Mutations at the interface of a nanobody with a bacterial plasmid stabilization protein

The starting design was a nanobody (VHH) that lay across helices and an adjacent strand of its target, a bacterial plasmid stabilization protein. All structures and binding outcomes here were predicted computationally, not measured.

Target: MSFTLLLERQAEKELRSLPRQILKRIDKRLLALAKDPWPRGSAKLKGKESEGWRIRAGDYRILYTVDSTRNEIKVYRIKHRREAYR

Starting design: QVQLVESGGGLVQPGGSLRLSCAASGFDFDFDRMNWVRQPPGKGLEWVSGITGFTDYKTYADSVEGRFTIIRDNDKKMVYLQMTSLKTEDTAVYYCAKDRYTTYGDRPPPNALDSEGQGTQVTVSS

In silico complex, binder last:
Amino acid sequence: MSFTLLLERQAEKELRSLPRQILKRIDKRLLALAKDPWPRGSAKLKGKESEGWRIRAGDYRILYTVDSTRNEIKVYRIKHRREAYR
Amino acid sequence: QVQLVESGGGLVQPGGSLRLSCAASGFDFDFDRMNWVRQPPGKGLEWVSGITGFTDYKTYADSVEGRFTIIRDNDKKMVYLQMTSLKTEDTAVYYCAKDRYTTYGDRPPPNALDSEGQGTQVTVSS
Repeated sequence: MSFTLLLERQAEKELRSLPRQILKRIDKRLLALAKDPWPRGSAKLKGKESEGWRIRAGDYRILYTVDSTRNEIKVYRIKHRREAYR
Repeated sequence: QVQLVESGGGLVQPGGSLRLSCAASGFDFDFDRMNWVRQPPGKGLEWVSGITGFTDYKTYADSVEGRFTIIRDNDKKMVYLQMTSLKTEDTAVYYCAKDRYTTYGDRPPPNALDSEGQGTQVTVSS
């Protein structure tokens, strides 16, 4: 079965604030992620405050967790990659 | 306040065509996935078709694929359902609905839809 992908509140706010051209790219990436949670270029996050996985959509990173027992993906952040320095 | 107003229903003969309209207001229409659902006489709601906000990715229930087309016009805040080759089993009240949550997948999860409008009646009969 395919996965159900949900945006958590913060990620939804971040997505809604993006320029339309970027939104279209991210929308396509999220559709694809729901079909395959570990596509080419996905990477497991490491560090104290990071859980789950990331994948890129242009200059943005999509941060998500996967619950294989429920076939769920939760996207918890959509961040511009330069914001990682803060 | 979310408002969804359906129109365009009517009586048609089998094999006929009809175009339903949904006028949307009160939310960020361009972002949200929109859907058509229907309630046949004496039955529960069934999902018919959906379309994403920005990518125009269209999905259809098996029973209508190839006969119905969902169309989105973000400038006018409208969703349409172009129906062709209508059958008597297409008789139902049709509702426009947006996703309750921002979700992705080939079809909405169960209970992920809010039907906010009064619906429009489609009757396919000789």

Residues are numbered sequentially along each chain, without an antibody scheme. Binder Asp28 and Asp32 formed salt bridges with target Arg16, as did binder Asp30 with target Arg20. Binder Phe31, Thr52, Phe54, Thr55 and Tyr57 rested on the helices. Binder residues 102 to 104 followed the strand, with Tyr104 also reaching target Asp27 and nearby leucines. This was the first working design.

Trial 1. Phe54Gln/Gly105Ile/Asp106Asn replaced a ring lying against target Arg20, Leu23 and Lys24, a glycine grazing target Phe3 and Ala34, and an aspartate near target Lys35. When these mutations were introduced, the predicted complex was far weaker, and they were discarded. No reliable pose emerged. Loss of aromatic packing or crowding at position 105 may have contributed.

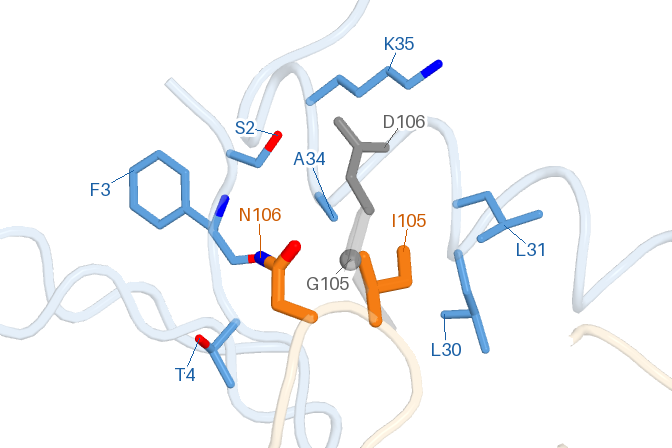
Gly105Ile and Asp106Asn near target Phe3, Ala34 and Lys35, with old side chains gray, new ones orange and target residues blue. Throughout, dashed lines are the polar contacts of just the one model drawn; a bond that most other predictions lack is treated as absent in the text.

Trial 2. In Asp32Tyr/Thr102Ile/Arg107Glu, the aspartate had paired with target Arg16, the threonine had hydrogen-bonded to target Glu12 and the Leu7 backbone, and the arginine had no stable contact. The variant probably bound far more strongly, according to the prediction, and became the working design. Tyr32 hydrogen-bonded to target Arg16, Ile102 packed against target Glu12 and Leu15, and Glu107 stayed free. Nonpolar packing at 102 may have outweighed the lost hydrogen bonds, although no mutation was isolated.

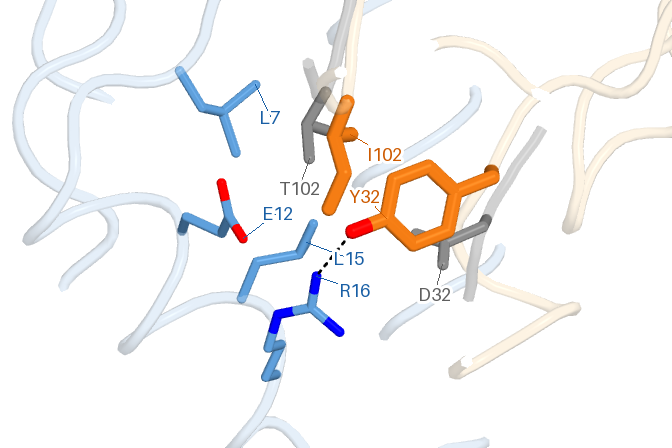
Thr102Ile and Asp32Tyr with target Leu7, Glu12, Leu15 and Arg16.

Trial 3. Thr55Glu/Tyr57Lys changed a threonine hydrogen-bonded to target Asp27 and a tyrosine touching target Leu31 and Lys35. Predicted affinity was far lower than that of the working design, which was retained. Glu55 sat close to target Asp27, Lys57 made no lasting contact, and binder Asp30 lost its salt bridge. Repulsion between the carboxylates was a plausible cause.

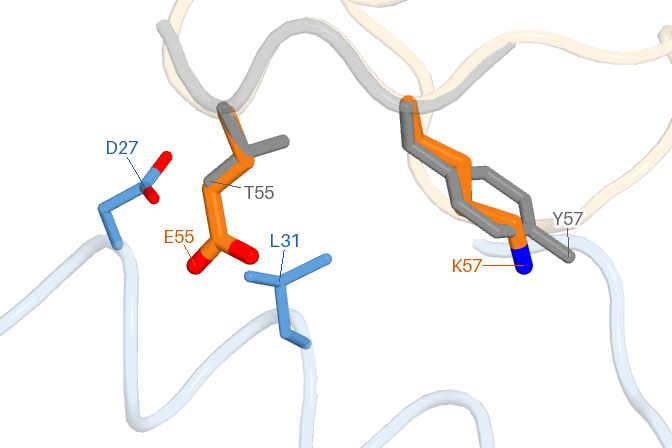
Thr55Glu/Tyr57Lys with target Asp27 and Leu31, the old binder superimposed on the new pose.

Trial 4. Thr55Ser/Gly105Ser altered the same threonine, which also lay against target Lys28 and Leu31, and the glycine near target Phe3 and Ala34. With these serines, the modelled complex was tighter, and both were kept. Ser55 preserved the hydrogen bonds to target Asp27, and the backbone of binder Phe54 gained one. Ser105 only brushed the target. A smaller hydroxyl side chain at 55 may have let the loop settle around the aspartate.

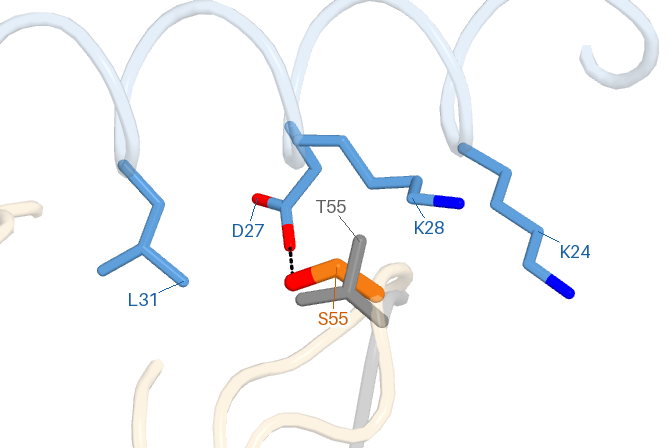
Thr55Ser with target Lys24, Asp27, Lys28 and Leu31.

Trial 5. Ser55Thr/Ser105Gly/Glu107Arg reverted the serine bonded to target Asp27, the serine brushing target Phe3, and a glutamate without steady contacts. The variant was predicted to bind about as strongly, and the working design stood. Thr55 kept the serine's contacts, but hydrogen bonds from binder Phe54 to target Asp27 and from binder Asp106 to target Ser2 disappeared. Arg107 may have offset these losses, though no contact showed how.

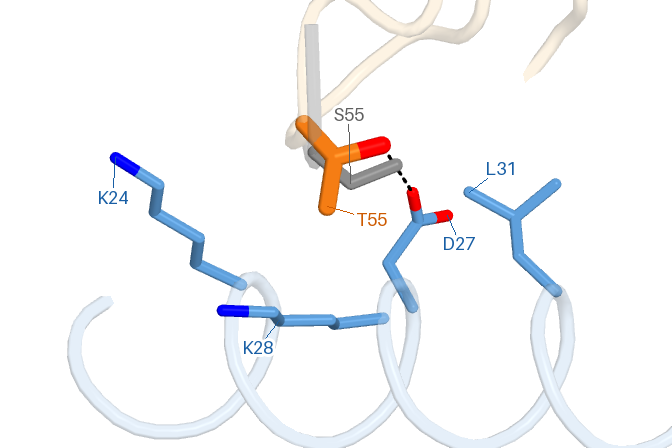
Ser55Thr with target Lys24, Asp27, Lys28 and Leu31.

Trial 6. Tyr101Lys/Glu107Arg changed two residues of the binder's long third loop, neither in stable contact with the target. Computed affinity was higher, and both mutations were carried forward. The new side chains did not engage the target either, so the contacts left the gain unexplained. The added positive charge may have acted indirectly.

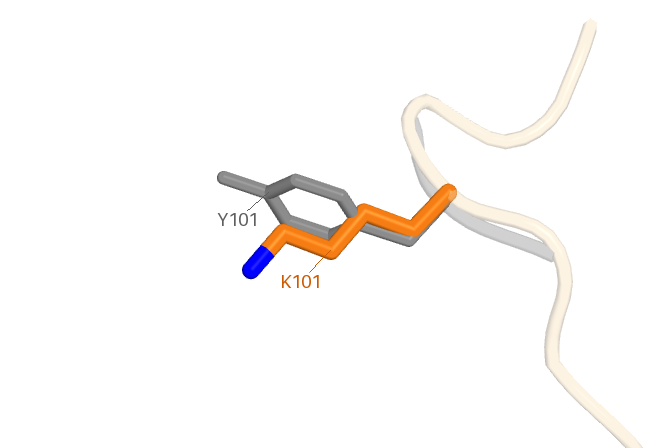
Tyr101Lys, with no target residue close enough to be drawn.

Trial 7. Phe31Trp/Tyr32Phe/Ser105Met replaced a ring resting on target Leu15, Arg16 and Leu23, a tyrosine hydrogen-bonded to that arginine, and a serine skimming target Thr4. When they were introduced, the predicted complex was much weaker, and the mutations were dropped. Trp31 kept the same partners and Met105 met target Thr4, but Phe32 disengaged and binder Ile102 lost its packing on target Leu7 and Glu12. The missing hydroxyl, or displacement by the larger side chains, could have been responsible.

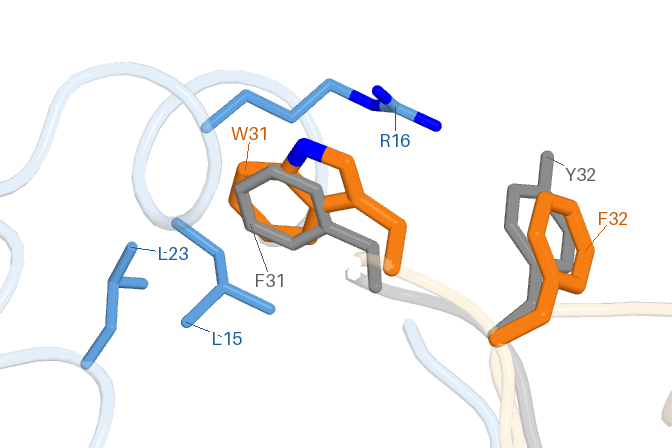
Phe31Trp and Tyr32Phe with target Leu15, Arg16 and Leu23.

Trial 8. Of the residues changed in Arg33Ser/Tyr57Lys/Ala112Ser, only the tyrosine had steady contacts, with target Leu31 and Lys35. The variant was expected to bind more strongly and became the working design. Lys57 lay against target Lys28 and Leu31, presumably through its aliphatic stem. Binder Thr52 gained a hydrogen bond to target Asp27 and binder Asp106 packed against target Lys35, while binder Tyr32 lost its hydrogen bond. This rearrangement may explain the gain, and the tolerance of Lys57 pointed to Glu55 as the liability in trial 3.

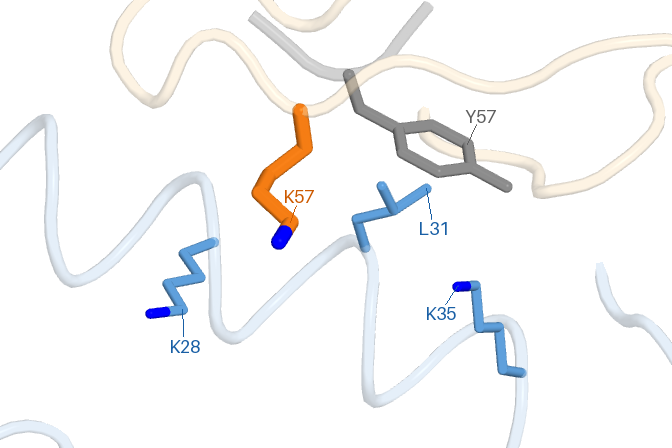
Tyr57Lys with target Lys28, Leu31 and Lys35.

Trial 9. Tyr32Met/Phe54Tyr changed a tyrosine now only grazing target Arg16 and a phenylalanine against target Leu23, Lys24 and Asp27. Predicted affinity was far lower, and neither mutation was kept. Met32 had no stable partner, while Tyr54 retained the ring's contacts and added target Arg20. The contacts did not account for so large a loss.

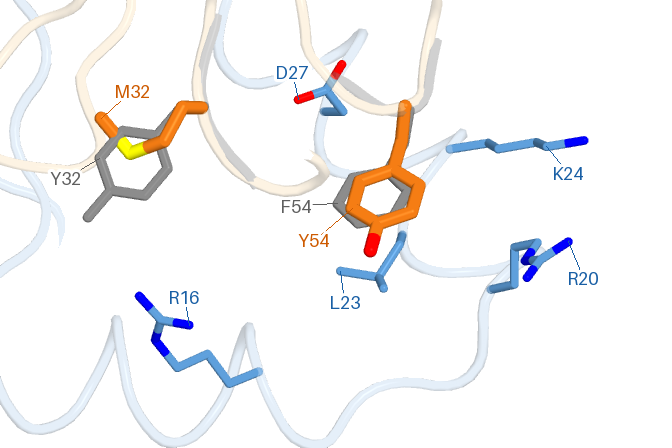
Phe54Tyr and Tyr32Met with target Arg16, Arg20, Leu23, Lys24 and Asp27.

Trial 10. Ser55Tyr/Tyr104Leu/Ser105Arg altered the serine bonded to target Asp27, the peripheral serine near target Thr4, and a tyrosine that hydrogen-bonded to Asp27 while lying among target Leu5, Leu30 and Leu31. With these changes, the computed complex was far weaker, and the variant was set aside. It could not be placed reliably. Removing the hydroxyls that had met target Asp27 was a possible cause, as was added bulk at 55 and 105.

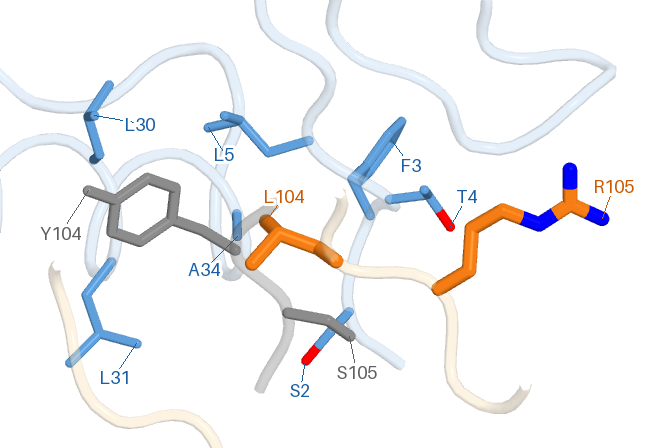
Tyr104Leu and Ser105Arg with target Phe3, Thr4, Leu5, Leu30 and Leu31.

Trial 11. Asp28Gly/Asp30Trp replaced the aspartates paired with target Arg16 and Arg20. The variant was predicted to bind much less strongly and was discarded. Its position on the target was uncertain. Neither new residue could form a salt bridge, suggesting that this basic patch favored acidic partners.

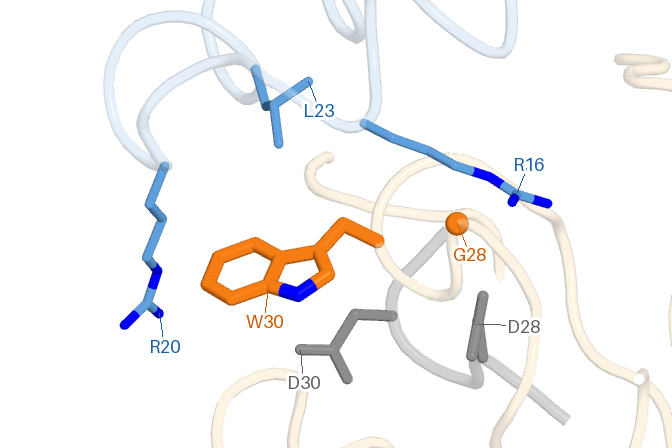
Asp30Trp and Asp28Gly with target Arg16, Arg20 and Leu23.

Trial 12. Phe31Thr/Tyr104Asp exchanged the ring on target Leu15, Arg16 and Leu23 and the ring on target Leu5, Asp27, Leu30 and Leu31. Modelled affinity fell far below that of the working design, which was retained. No dependable pose was found. Both mutations removed nonpolar surface, and Asp104 may also have been repelled by target Asp27.

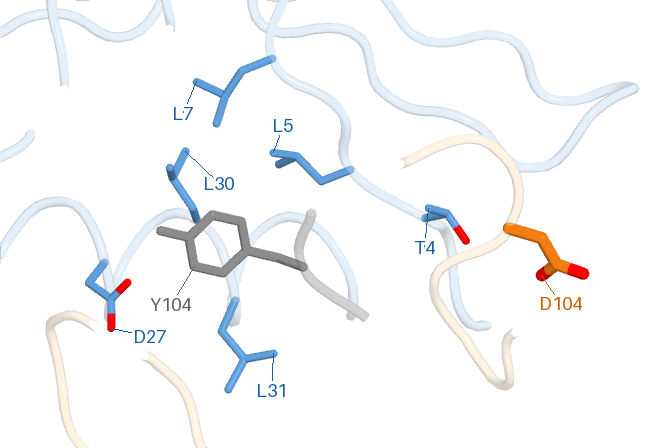
Tyr104Asp with target Leu5, Asp27, Leu30 and Leu31, the variant superimposed on the earlier design's pose.

Trial 13. Thr52Met/Gly53His/Ser55Tyr changed the threonine and serine hydrogen-bonded to target Asp27 and a glycine just touching it. When these mutations were introduced, the predicted complex was far weaker, and none was adopted. His53 hydrogen-bonded to that aspartate, but the side chains at 52 and 55 no longer did, and binder Lys57 came near the like charge of target Lys35. The larger residues probably disturbed the loop's close fit.

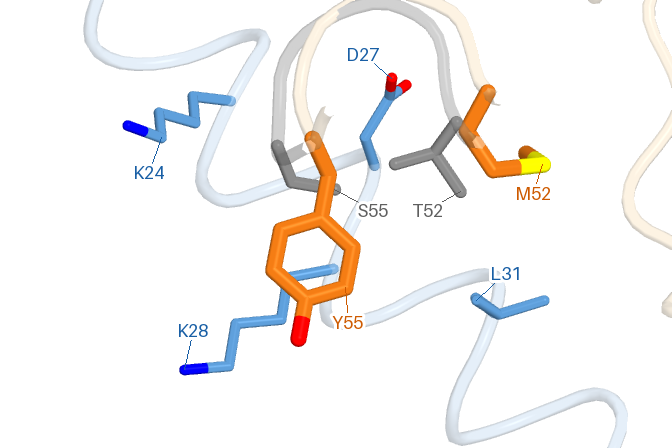
Ser55Tyr and Thr52Met with target Lys24, Asp27, Lys28 and Leu31.

Trial 14. Ser55Glu/Lys57Tyr/Ser105Thr replaced the serine at target Asp27, the lysine on target Lys28 and Leu31, and the serine skimming target Phe3 and Thr4. The variant was expected to bind far less strongly and was dropped. Glu55 kept the backbone hydrogen bond to target Asp27 but not the side-chain one. Tyr57 regained target Lys35, which lost its salt bridge with binder Asp106. As in trial 3, an acid beside target Asp27 was a likely liability.

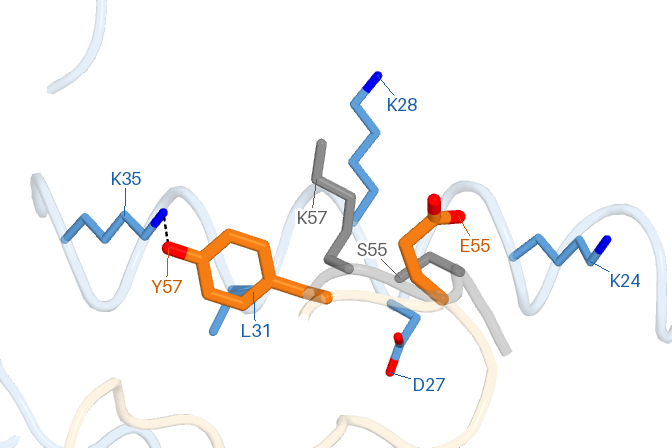
Ser55Glu and Lys57Tyr with target Asp27, Lys28, Leu31 and Lys35.

Trial 15. Gly53Lys/Ile102Met changed the glycine beside target Asp27 and the isoleucine against target Leu7, Glu12 and Leu15. Computed affinity was far lower, leaving the working design unchanged. No trustworthy pose was obtained. Position 53 may have lacked room for a large side chain, or flexible methionine may have fitted less well than branched isoleucine.

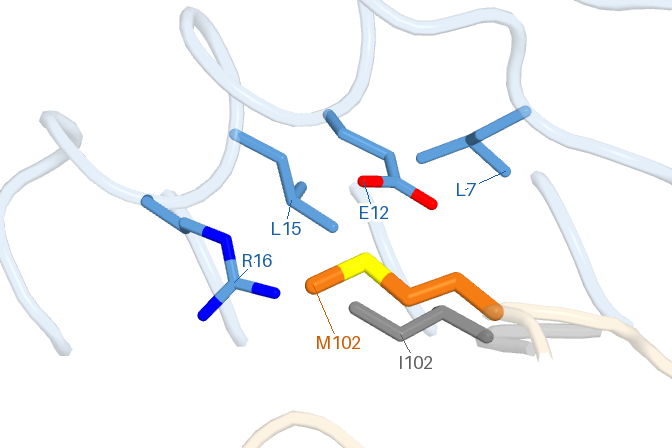
Ile102Met with target Leu7, Glu12, Leu15 and Arg16.

Trial 16. Asp30Glu/Ser105Arg lengthened the acid paired with target Arg20 and replaced the serine lightly touching target Phe3, Thr4 and Ala34. With this pair, the modelled complex was much weaker, and neither was kept. Glu30 preserved its salt bridge and Arg105 lay on target Thr4, but binder Asp106 lost its salt bridge to target Lys35. A bulky cation at 105 may have disturbed its neighbor, though a cost from Glu30 could not be excluded.

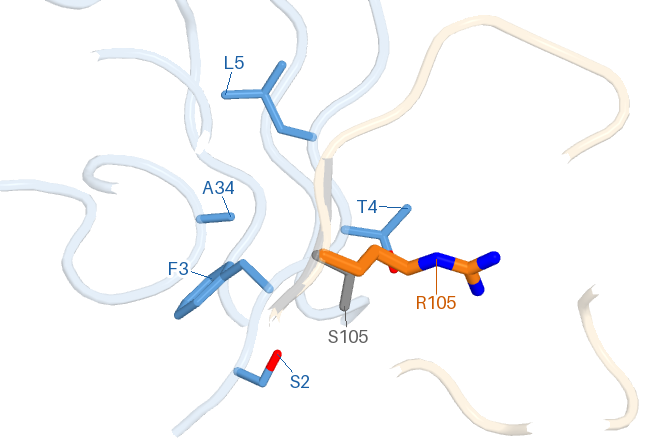
Ser105Arg with target Ser2, Phe3, Thr4, Leu5 and Ala34.

The best design was that of trial 8, which carried Asp32Tyr/Arg33Ser/Thr55Ser/Tyr57Lys/Tyr101Lys/Thr102Ile/Gly105Ser/Ala112Ser. It was predicted to bind far more strongly than the starting design, with a confidently modelled interface.

Final design: QVQLVESGGGLVQPGGSLRLSCAASGFDFDFYSMNWVRQPPGKGLEWVSGITGFSDKKTYADSVEGRFTIIRDNDKKMVYLQMTSLKTEDTAVYYCAKDRKITYSDRPPPNSLDSEGQGTQVTVSS

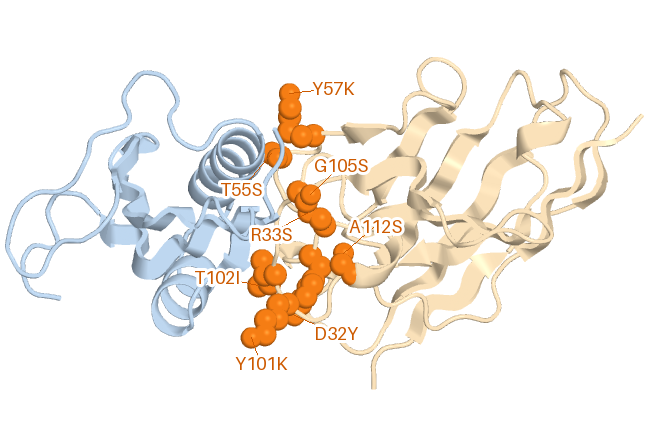
The final complex, with the target pale blue, the binder pale orange and side chains that differ from the start as orange spheres.

Because mutations came in groups, preferences at single positions remained inferences. The predictions favored a binder that surrounded target Asp27 with neutral hydroxyls from Thr52, Ser55 and Tyr104, the last also pairing with the target's strand through its backbone. They favored covering the target's leucines with Phe31, Phe54, Ile102, Tyr104 and the stem of Lys57. Binder aspartates at 28, 30 and 106 suited target Arg16, Arg20 and Lys35, respectively. The predictions disfavored variants that put acids near target Asp27, enlarged Gly53, placed bulky residues at 55 or 105, or replaced Tyr32, the interface rings or the aspartates facing the target's arginines.